User: The target is a saurian protein with an S100/CaBP-9k-type calcium-binding subdomain, and the site is a largely helical, acidic surface. The binder is an antibody Fv.

Target: MQDCQELTDVERAIEIVINNFHCYAVKGHKECLTPNELKDLVGQRLPHLAKGVEPLDEKIECLGDNEEAKLQFGEYWDIMGDAAKGCRMPKGKK

Starting binder: VH: QITLKESGPTLVKPTQTLTLTCTVSGFSLTNKSVNWIRQPPGKALEWLGVIFLQGSTAYNAAFMSRLTITKDNSKNQVVLTMNNMDPVDTATYYCARPQPKRKPRTFKYWGQGTLVTVSS VL: DIQMTQSPSSLSASVGDRVTITCKASQDIGDDLAWYQQKPGKAPKLLIYDASTRATGVPDRFSGSGYGTDFTFTISSLQPEDIATYFCQQTKERPLTFGQGTKLEIK

Predicted complex (target, then binder):
């Protein structure tokens, strides 16, 4: 089912999220982000969704404590999920 | 060397607004959160609130109605504003920064503190 | 809010004594507990975090233990420079809350 011209809206959104990871993962290992690359990605590509989301801010602070850390795609995906929670009401509320 | 230093008035009258400035050095406010914590004389420390890297804040609900924390990253300054001061707010006010090691709620670096007295 | 209750409120001991201070949380906080030392007129100094982990540069005579709601801080052999107030802090949830402190004096 992989036809780039026929991706659904959700599949295209996922592709965009993947492409942004690879755009920022440049320092020697294109499969991993450094904490600074993640901070740049969040600040430049998620300025509205990530702003004012205190659990995300605390998580980004913790990741930056070790600049030698390498963030895998799965960790990046979790951060995208945390940013998305900031747009949504808690379960059962709007 | 990481330092924090509180500055502002040491005497405030009841109902007035307190403004304290925490000036930081040796780290960037874009990388670390700063907390405000106070200690009334002879009493336990009270956590007031925090401002994070991206400017989000969290406040102790007991103070939230009259408390604002802001910052200016370029000036290395975090500002505490507390409205409607009362004599019970007399305390030493500290700004503090978390230790590294993914422990954002334990504080290794503290300012020297500034005593704020609220009286007529 | 999670309340932290320390005992005793004050304590006198001799140099070389083993000193024990306890801290009780009003609900389960796991190992999310820190201990601080505060000397008069000074900011607190972090000694222990995660209930039992010594902060960098802290002498090994200082130790902590506990899990859940009941926590213990111990000075194995009291030194003259250990005169201070000691207090716990829960790190489980905001608002972060502190014990009222234990004032330690040398007899």
């Amino acid at each position: 089912m992989q036809d780039c011209q026929e991706l659904t809206d959700v599949e295209r959104a996922i592709e965009i999220v993947i492409n942004n990871f690879h755009c920022y993962a440049v320092k020697g290992h294109k499969e991993c982000l450094t904490p600074n690359e993640l901070k740049d990605l969040v600040g430049q590509r998620l300025p509205h969704l990530a702003k004012g989301v205190e659990p995300l801010d605390e998580k980004i602070e913790c990741l930056g404590d070790n600049e030698e850390a390498k963030l895998q795609f799965g960790e990046y995906w979790d951060i995208m999920g945390d940013a998305a929670k900031g747009c949504r009401m808690p379960k059962g509320k709007k | 060397q990481i330092t924090l230093k509180e500055s502002g008035p040491t005497l405030v009258k009841p109902t007035q607004t307190l403004t304290l400035t925490c000036t930081v050095s040796g780290f960037s406010l874009t990388n670390k959160s700063v907390n405000w914590i106070r200690q009334p004389p002879g009493k336990a420390l009270e956590w007031l609130g925090v401002i994070f890297l991206q400017g989000s804040t969290a406040y102790n609900a007991a103070f939230m109605s009259r408390l604002t924390i802001t910052k200016d990253n370029s000036k290395n300054q975090v500002v505490l504003t507390m409205n409607n001061m009362d004599p019970v707010d007399t305390a030493t006010y500290y700004c503090a920064r978390p230790q590294p090691k993914r422990k954002p709620r334990t504080f290794k670096y503290w300012g020297q503190g500034t005593l704020v007295t609220v009286s007529s | 809010d999670i309340q932290m209750t320390q005992s005793p409120s004050s304590l006198s001991a001799s140099v070389g004594d083993r000193v024990t201070i306890t801290c009780k949380a009003s609900q389960d906080i796991g190992d999310d507990l820190a201990w601080y030392q505060q000397k008069p007129g000074k900011a607190p100094k972090l000694l222990i975090y995660d209930a039992s982990t010594r902060a960098t540069g802290v002498p090994d005579r200082f130790s902590g233990s506990g899990y859940g709601t009941d926590f213990t801080f111990t000075i194995s052999s009291l030194q003259p420079e250990d005169i201070a107030t000691y207090f716990c802090q829960q790190t489980k949830e905001r608002p972060l809350t502190f014990g009222q402190g234990t004032k330690l004096e040398i007899k």

How should I read the comparisons?

Expert: All structures and binding effects here are predictions, not measurements. Each variant is compared with the template, the best design so far. H: and L: mark the binder's heavy and light chains, target residues have no prefix, and numbering is sequential along each chain.

User: Does Q to F at position H:54 make this binder stickier?

Expert: Yes, it is predicted to be stickier. In CDR-H2, H:Q54 rests only against D57. The phenyl ring reaches K39, V42, G43, A50, D57 and I60, and the backbone hydrogen-bonds to D57. Burying a ring in this partly nonpolar patch probably explains the gain. This variant becomes the template.

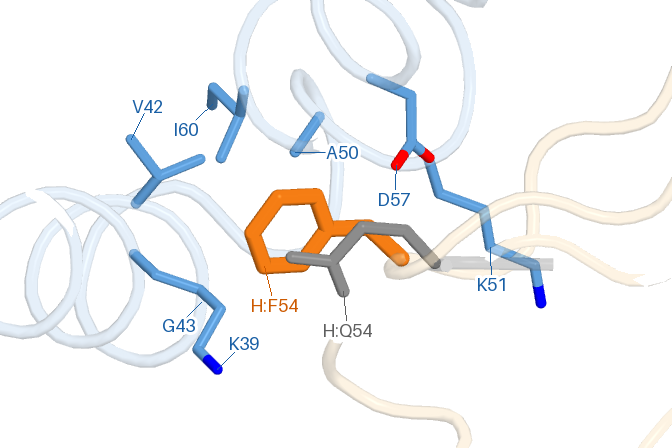
Q to F at position H:54, with the old side chain gray, the new one orange, and target residues including V42, A50, D57 and I60 blue. In every panel, a dashed line is a polar contact in that particular model; the description keeps to bonds found in a majority of the models.

User: How does R to Y at position H:105 alter the interaction?

Expert: The modelled interaction is diminished. This CDR-H3 arginine forms a salt bridge with E58, whereas tyrosine offers a neutral hydrogen bond and packing. H:R102 also loses C62 and D65, so the cost may extend beyond the missing charge.

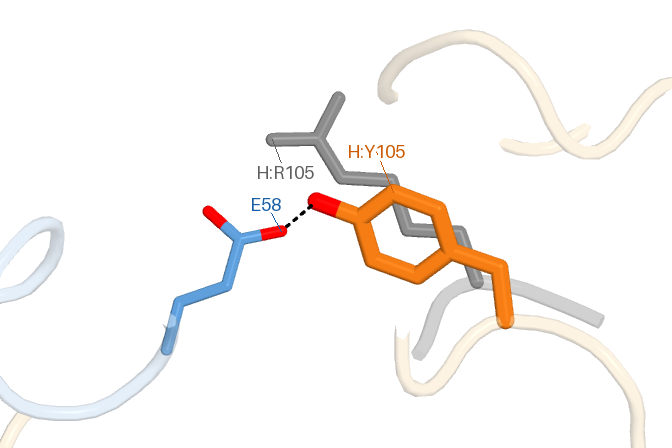
R to Y at position H:105, beside target E58.

User: Does the binder bind better with K to A at position H:32?

Expert: No, predicted binding is worse. H:K32 in CDR-H1 lies against E61 and pairs with D65. Alanine, short and uncharged, only grazes E61, and H:R102 again loses its contacts. This acidic spot seems to suit a long, positive side chain.

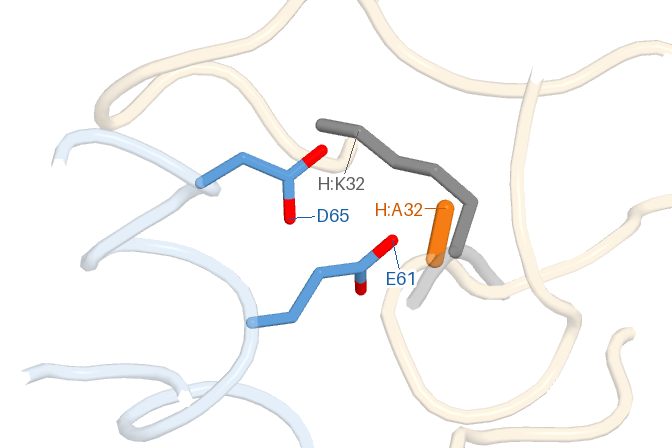
K to A at position H:32, with target E61 and D65.

User: What does T to S at position H:30 do to binding?

Expert: Nothing notable; computed binding holds steady. Either residue merely brushes K39 from CDR-H1, so threonine's methyl group appears to add little. The template keeps threonine.

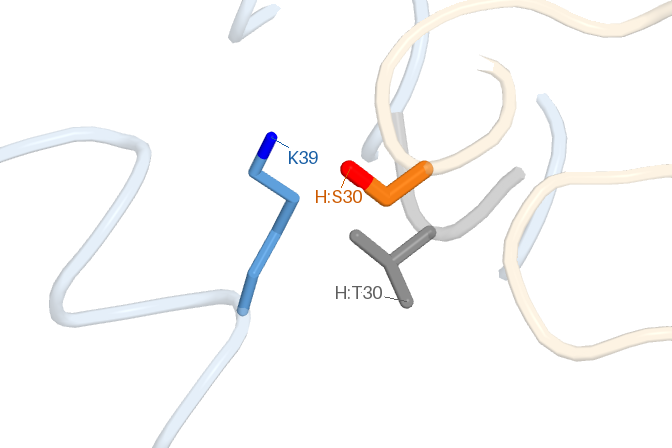
T to S at position H:30, near target K39.

User: Tag K to S at position H:32 plus R to K at position H:102 as better, worse or a tie.

Expert: Worse, by prediction. Serine hydrogen-bonds to E61 but gives up the D65 salt bridge. In CDR-H3, H:R102 touches C62 and makes a backbone hydrogen bond with D65, while lysine finds no lasting contact. This pair alone cannot show which mutation is responsible.

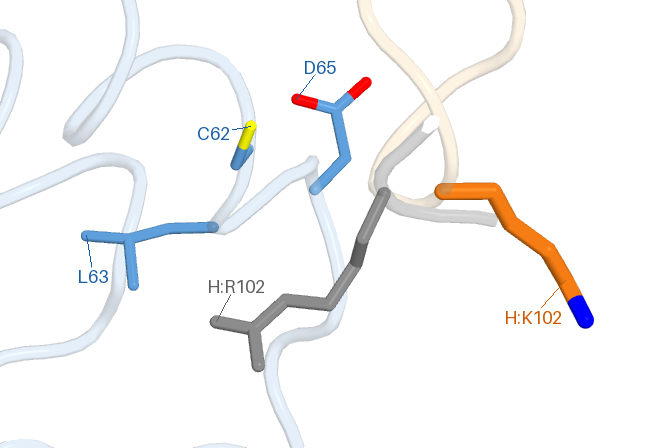
R to K at position H:102, with target C62, L63 and D65.

User: Does K to S at position H:32 alone tighten or loosen the complex?

Expert: It loosens the modelled complex. Serine again bonds to E61 without reaching D65, and H:R102 loses its contacts even though it is unmutated. As with alanine, removing lysine is enough to hurt, plausibly through the lost salt bridge.

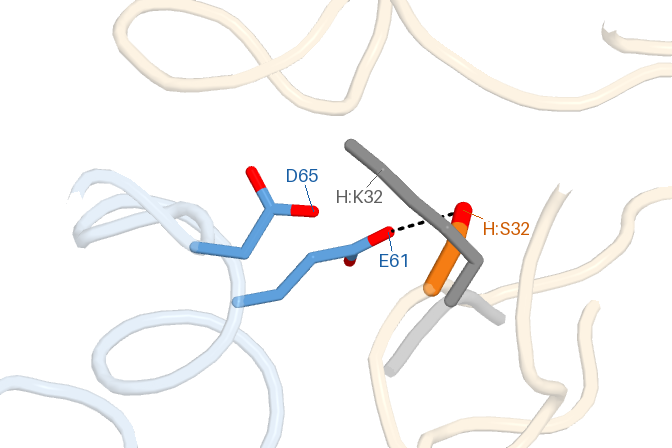
K to S at position H:32, with target E61 and D65.

User: Does F to Y at position H:52 make the binder stickier?

Expert: No, it is expected to be about equally sticky. This CDR-H2 ring stays against D57 and E58, leaves E54 and gains a hydrogen bond to E58. Neighbouring H:L53 loses its backbone bond with D57, so gains and losses may cancel. Phenylalanine stays.

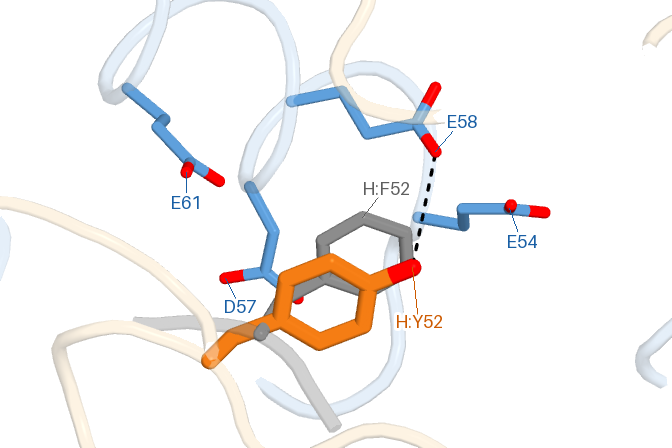
F to Y at position H:52, among target E54, D57, E58 and E61.

User: State how N to H at position H:31 together with S to R at position H:56 alters the interaction.

Expert: The predicted interaction is enhanced. In CDR-H1, asparagine hydrogen-bonds to K39; histidine lies against N36 and K39, makes a backbone bond with K39 and hydrogen-bonds to D40. In CDR-H2, arginine replaces serine's K51 contact and D57 hydrogen bond with a D57 salt bridge. Either the broader contact or the charge pairing could help, and both mutations enter the template.

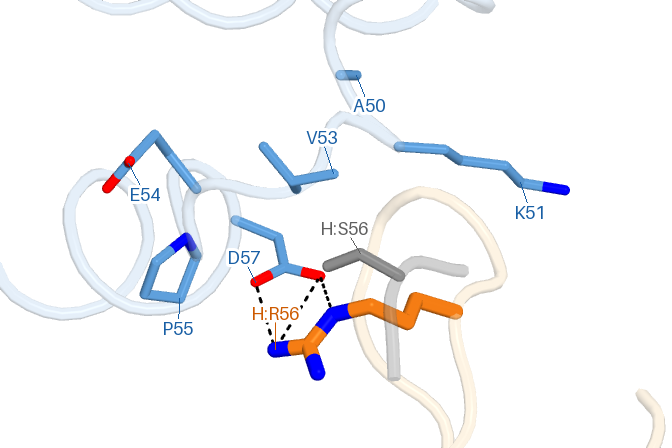
S to R at position H:56, with target K51, E54 and D57.

User: Does the binder bind better with P to Y at position H:104?

Expert: No, predicted binding is about the same. This CDR-H3 proline sits against E58, E61 and C62. Tyrosine drops E61 but hydrogen-bonds to E58, which also gains a salt bridge from H:R56. The exchange brings no clear benefit, so the template is unchanged.

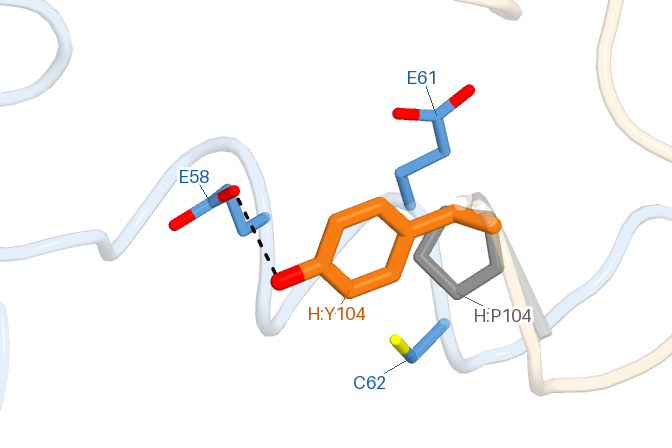
P to Y at position H:104, with target E58, E61 and C62.

User: What does H to W at position H:31 do to binding?

Expert: It greatly weakens computed binding. Tryptophan still meets N36 and K39 and hydrogen-bonds to N36, but histidine's bonds with D40 and K39 disappear. H:F52 also loses E58, and H:F54 loses D57. The larger ring probably fits this polar spot poorly and unsettles CDR-H2.

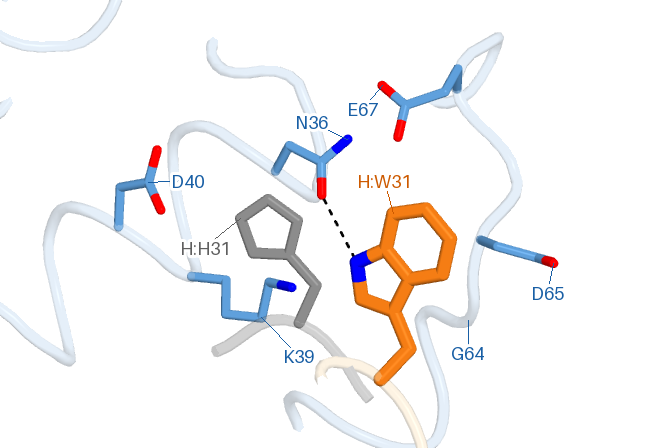
H to W at position H:31, near target N36, K39 and D40.

User: Is R to S at position L:94 better, worse or a tie?

Expert: A predicted tie. This CDR-L3 arginine forms a salt bridge with E58, while serine has no stable target contact. That bridge seems dispensable, perhaps because H:R105 also pairs with E58. The template retains arginine.

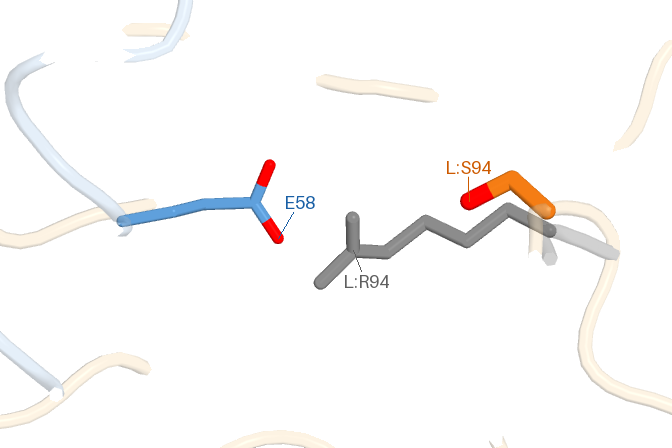
R to S at position L:94, with target E58.

User: Does F to V at position H:54 tighten or loosen the complex?

Expert: It loosens the modelled complex a great deal. Phenylalanine spans the patch around V42, A50 and I60, whereas valine only skims D57. Being hydrophobic is apparently not enough without the reach.

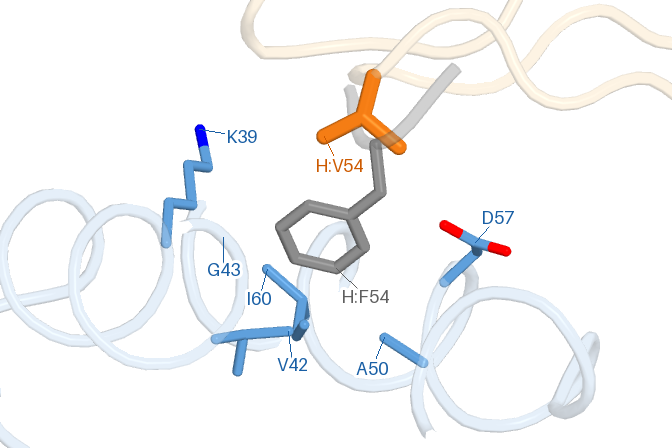
F to V at position H:54, with target V42, A50, D57 and I60.

User: Does R to V at position H:56 make the binder stickier?

Expert: No, less sticky in the prediction. Valine touches K51 and D57 but cannot replace the D57 salt bridge. This suggests that arginine's charge matters, though it does not reveal how much of the earlier paired gain comes from arginine.

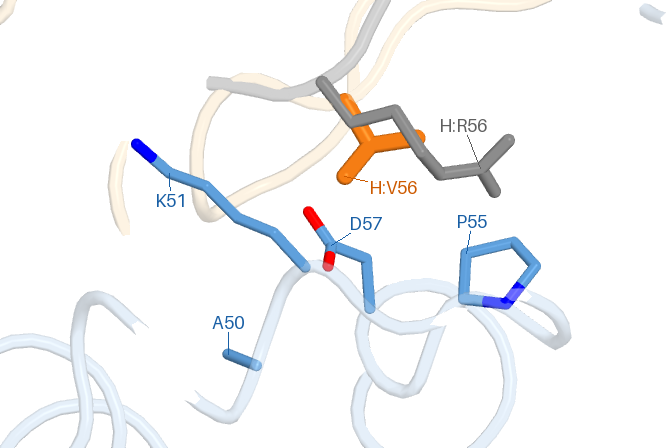
R to V at position H:56, near target K51 and D57.

User: How does P to L at position H:104 alter the interaction?

Expert: The computed interaction is enhanced. Leucine meets the same E58, E61 and C62 as proline. Around it, H:P100 gains C62, and H:R56 pairs with E58 as H:R105 lets go. A flexible aliphatic side chain may fit more snugly than proline or tyrosine, but the contacts do not settle the cause. Leucine joins the template.

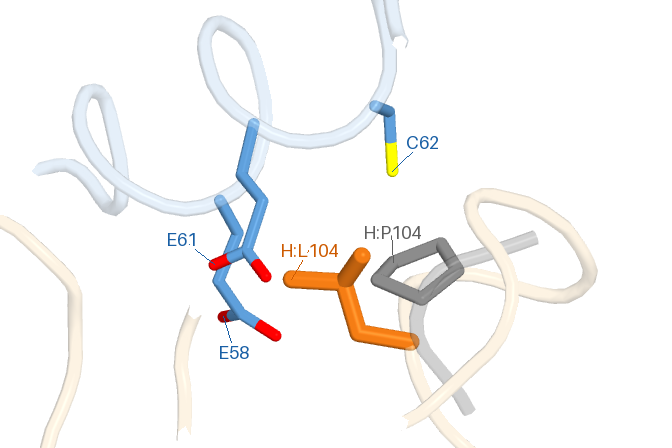
P to L at position H:104, with target E58, E61 and C62.

User: Does the binder bind better with F to L at position H:54?

Expert: No, it is predicted to bind worse. Leucine keeps V42, A50 and D57 but misses K39, G43 and I60. Like glutamine and valine, it seems to cover too little of the surface that phenylalanine fills.

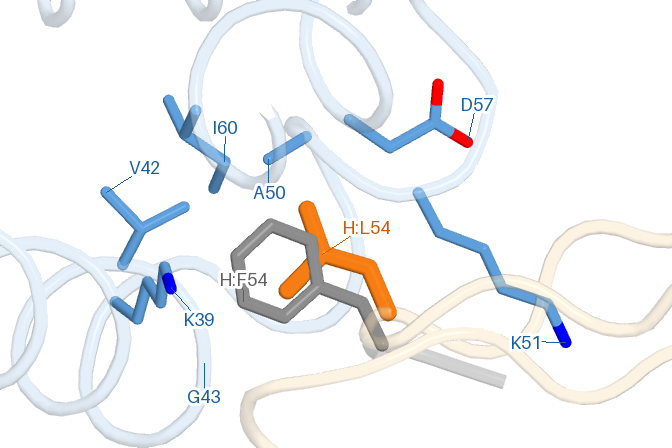
F to L at position H:54, among target K39, V42, G43, A50, D57 and I60.

User: What does S to Y at position H:33 do to binding?

Expert: It weakens predicted binding. This CDR-H1 serine holds E61 through both backbone and side-chain hydrogen bonds; tyrosine just leans against it. The binder shifts on the target, with H:F52 leaving E58 and H:L53 leaving D57 and E61. There is probably too little room for a ring.

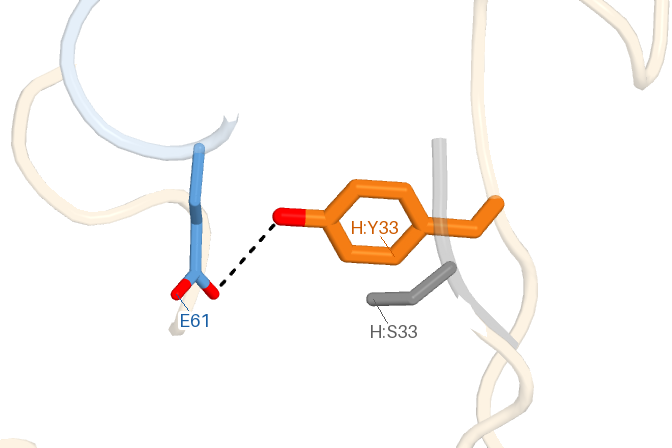
S to Y at position H:33, beside target E61.

User: Tag F to Y at position H:52 plus L to F at position H:53 as better, worse or a tie.

Expert: Far worse, as modelled. Tyrosine keeps D57 and E58 and adds a hydrogen bond to E58. At H:53, phenylalanine keeps K39 but trades D57 and E61 for V42 and I60, while H:F54 loses K39, V42 and G43. The adjacent rings may compete for one patch. Tyrosine alone is neutral on an earlier template, which points to H:F53 or the combination without proving either.

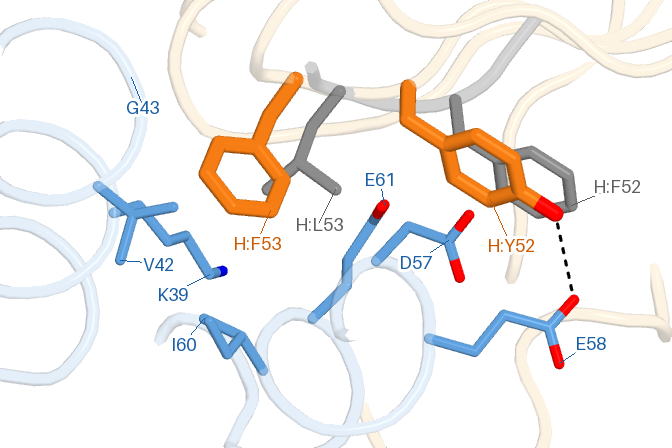
F to Y at position H:52 and L to F at position H:53, with target K39, V42, E58 and I60.

User: Which design is best overall?

Expert: It combines N to H at position H:31, Q to F at position H:54, S to R at position H:56 and P to L at position H:104. Its predicted binding is far better than the starting design's, with moderate confidence in the modelled interface.

Final binder: VH: QITLKESGPTLVKPTQTLTLTCTVSGFSLTHKSVNWIRQPPGKALEWLGVIFLFGRTAYNAAFMSRLTITKDNSKNQVVLTMNNMDPVDTATYYCARPQPKRKLRTFKYWGQGTLVTVSS VL: DIQMTQSPSSLSASVGDRVTITCKASQDIGDDLAWYQQKPGKAPKLLIYDASTRATGVPDRFSGSGYGTDFTFTISSLQPEDIATYFCQQTKERPLTFGQGTKLEIK

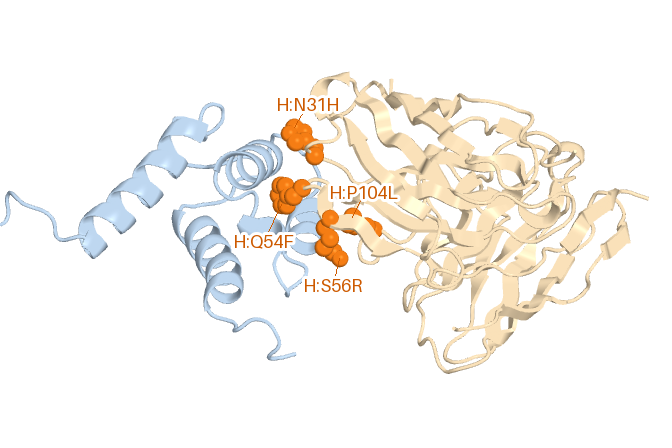
The whole final complex, with the target pale blue, the binder pale orange and side chains that differ from the start as orange spheres.

User: What does this target want from a binder?

Expert: The predictions favor a heavy-chain interface with phenylalanine at H:54 covering the patch around V42, A50 and I60. They favor positive side chains facing particular acids: H:K32 toward D65, and H:R56 toward D57 and E58. Histidine suits H:31 beside K39 and D40, a small hydrogen-bonding serine suits H:33 at E61, and leucine suits H:104 over E58, E61 and C62.

They disfavor smaller side chains at H:54, removing the charge at H:32 or H:56, tryptophan at H:31, tyrosine at H:33 or H:105, and probably a competing ring at H:53. Serine at H:30 or L:94 and tyrosine alone at H:52 or H:104 make little difference, so gaining or losing one polar contact does not reliably change predicted binding.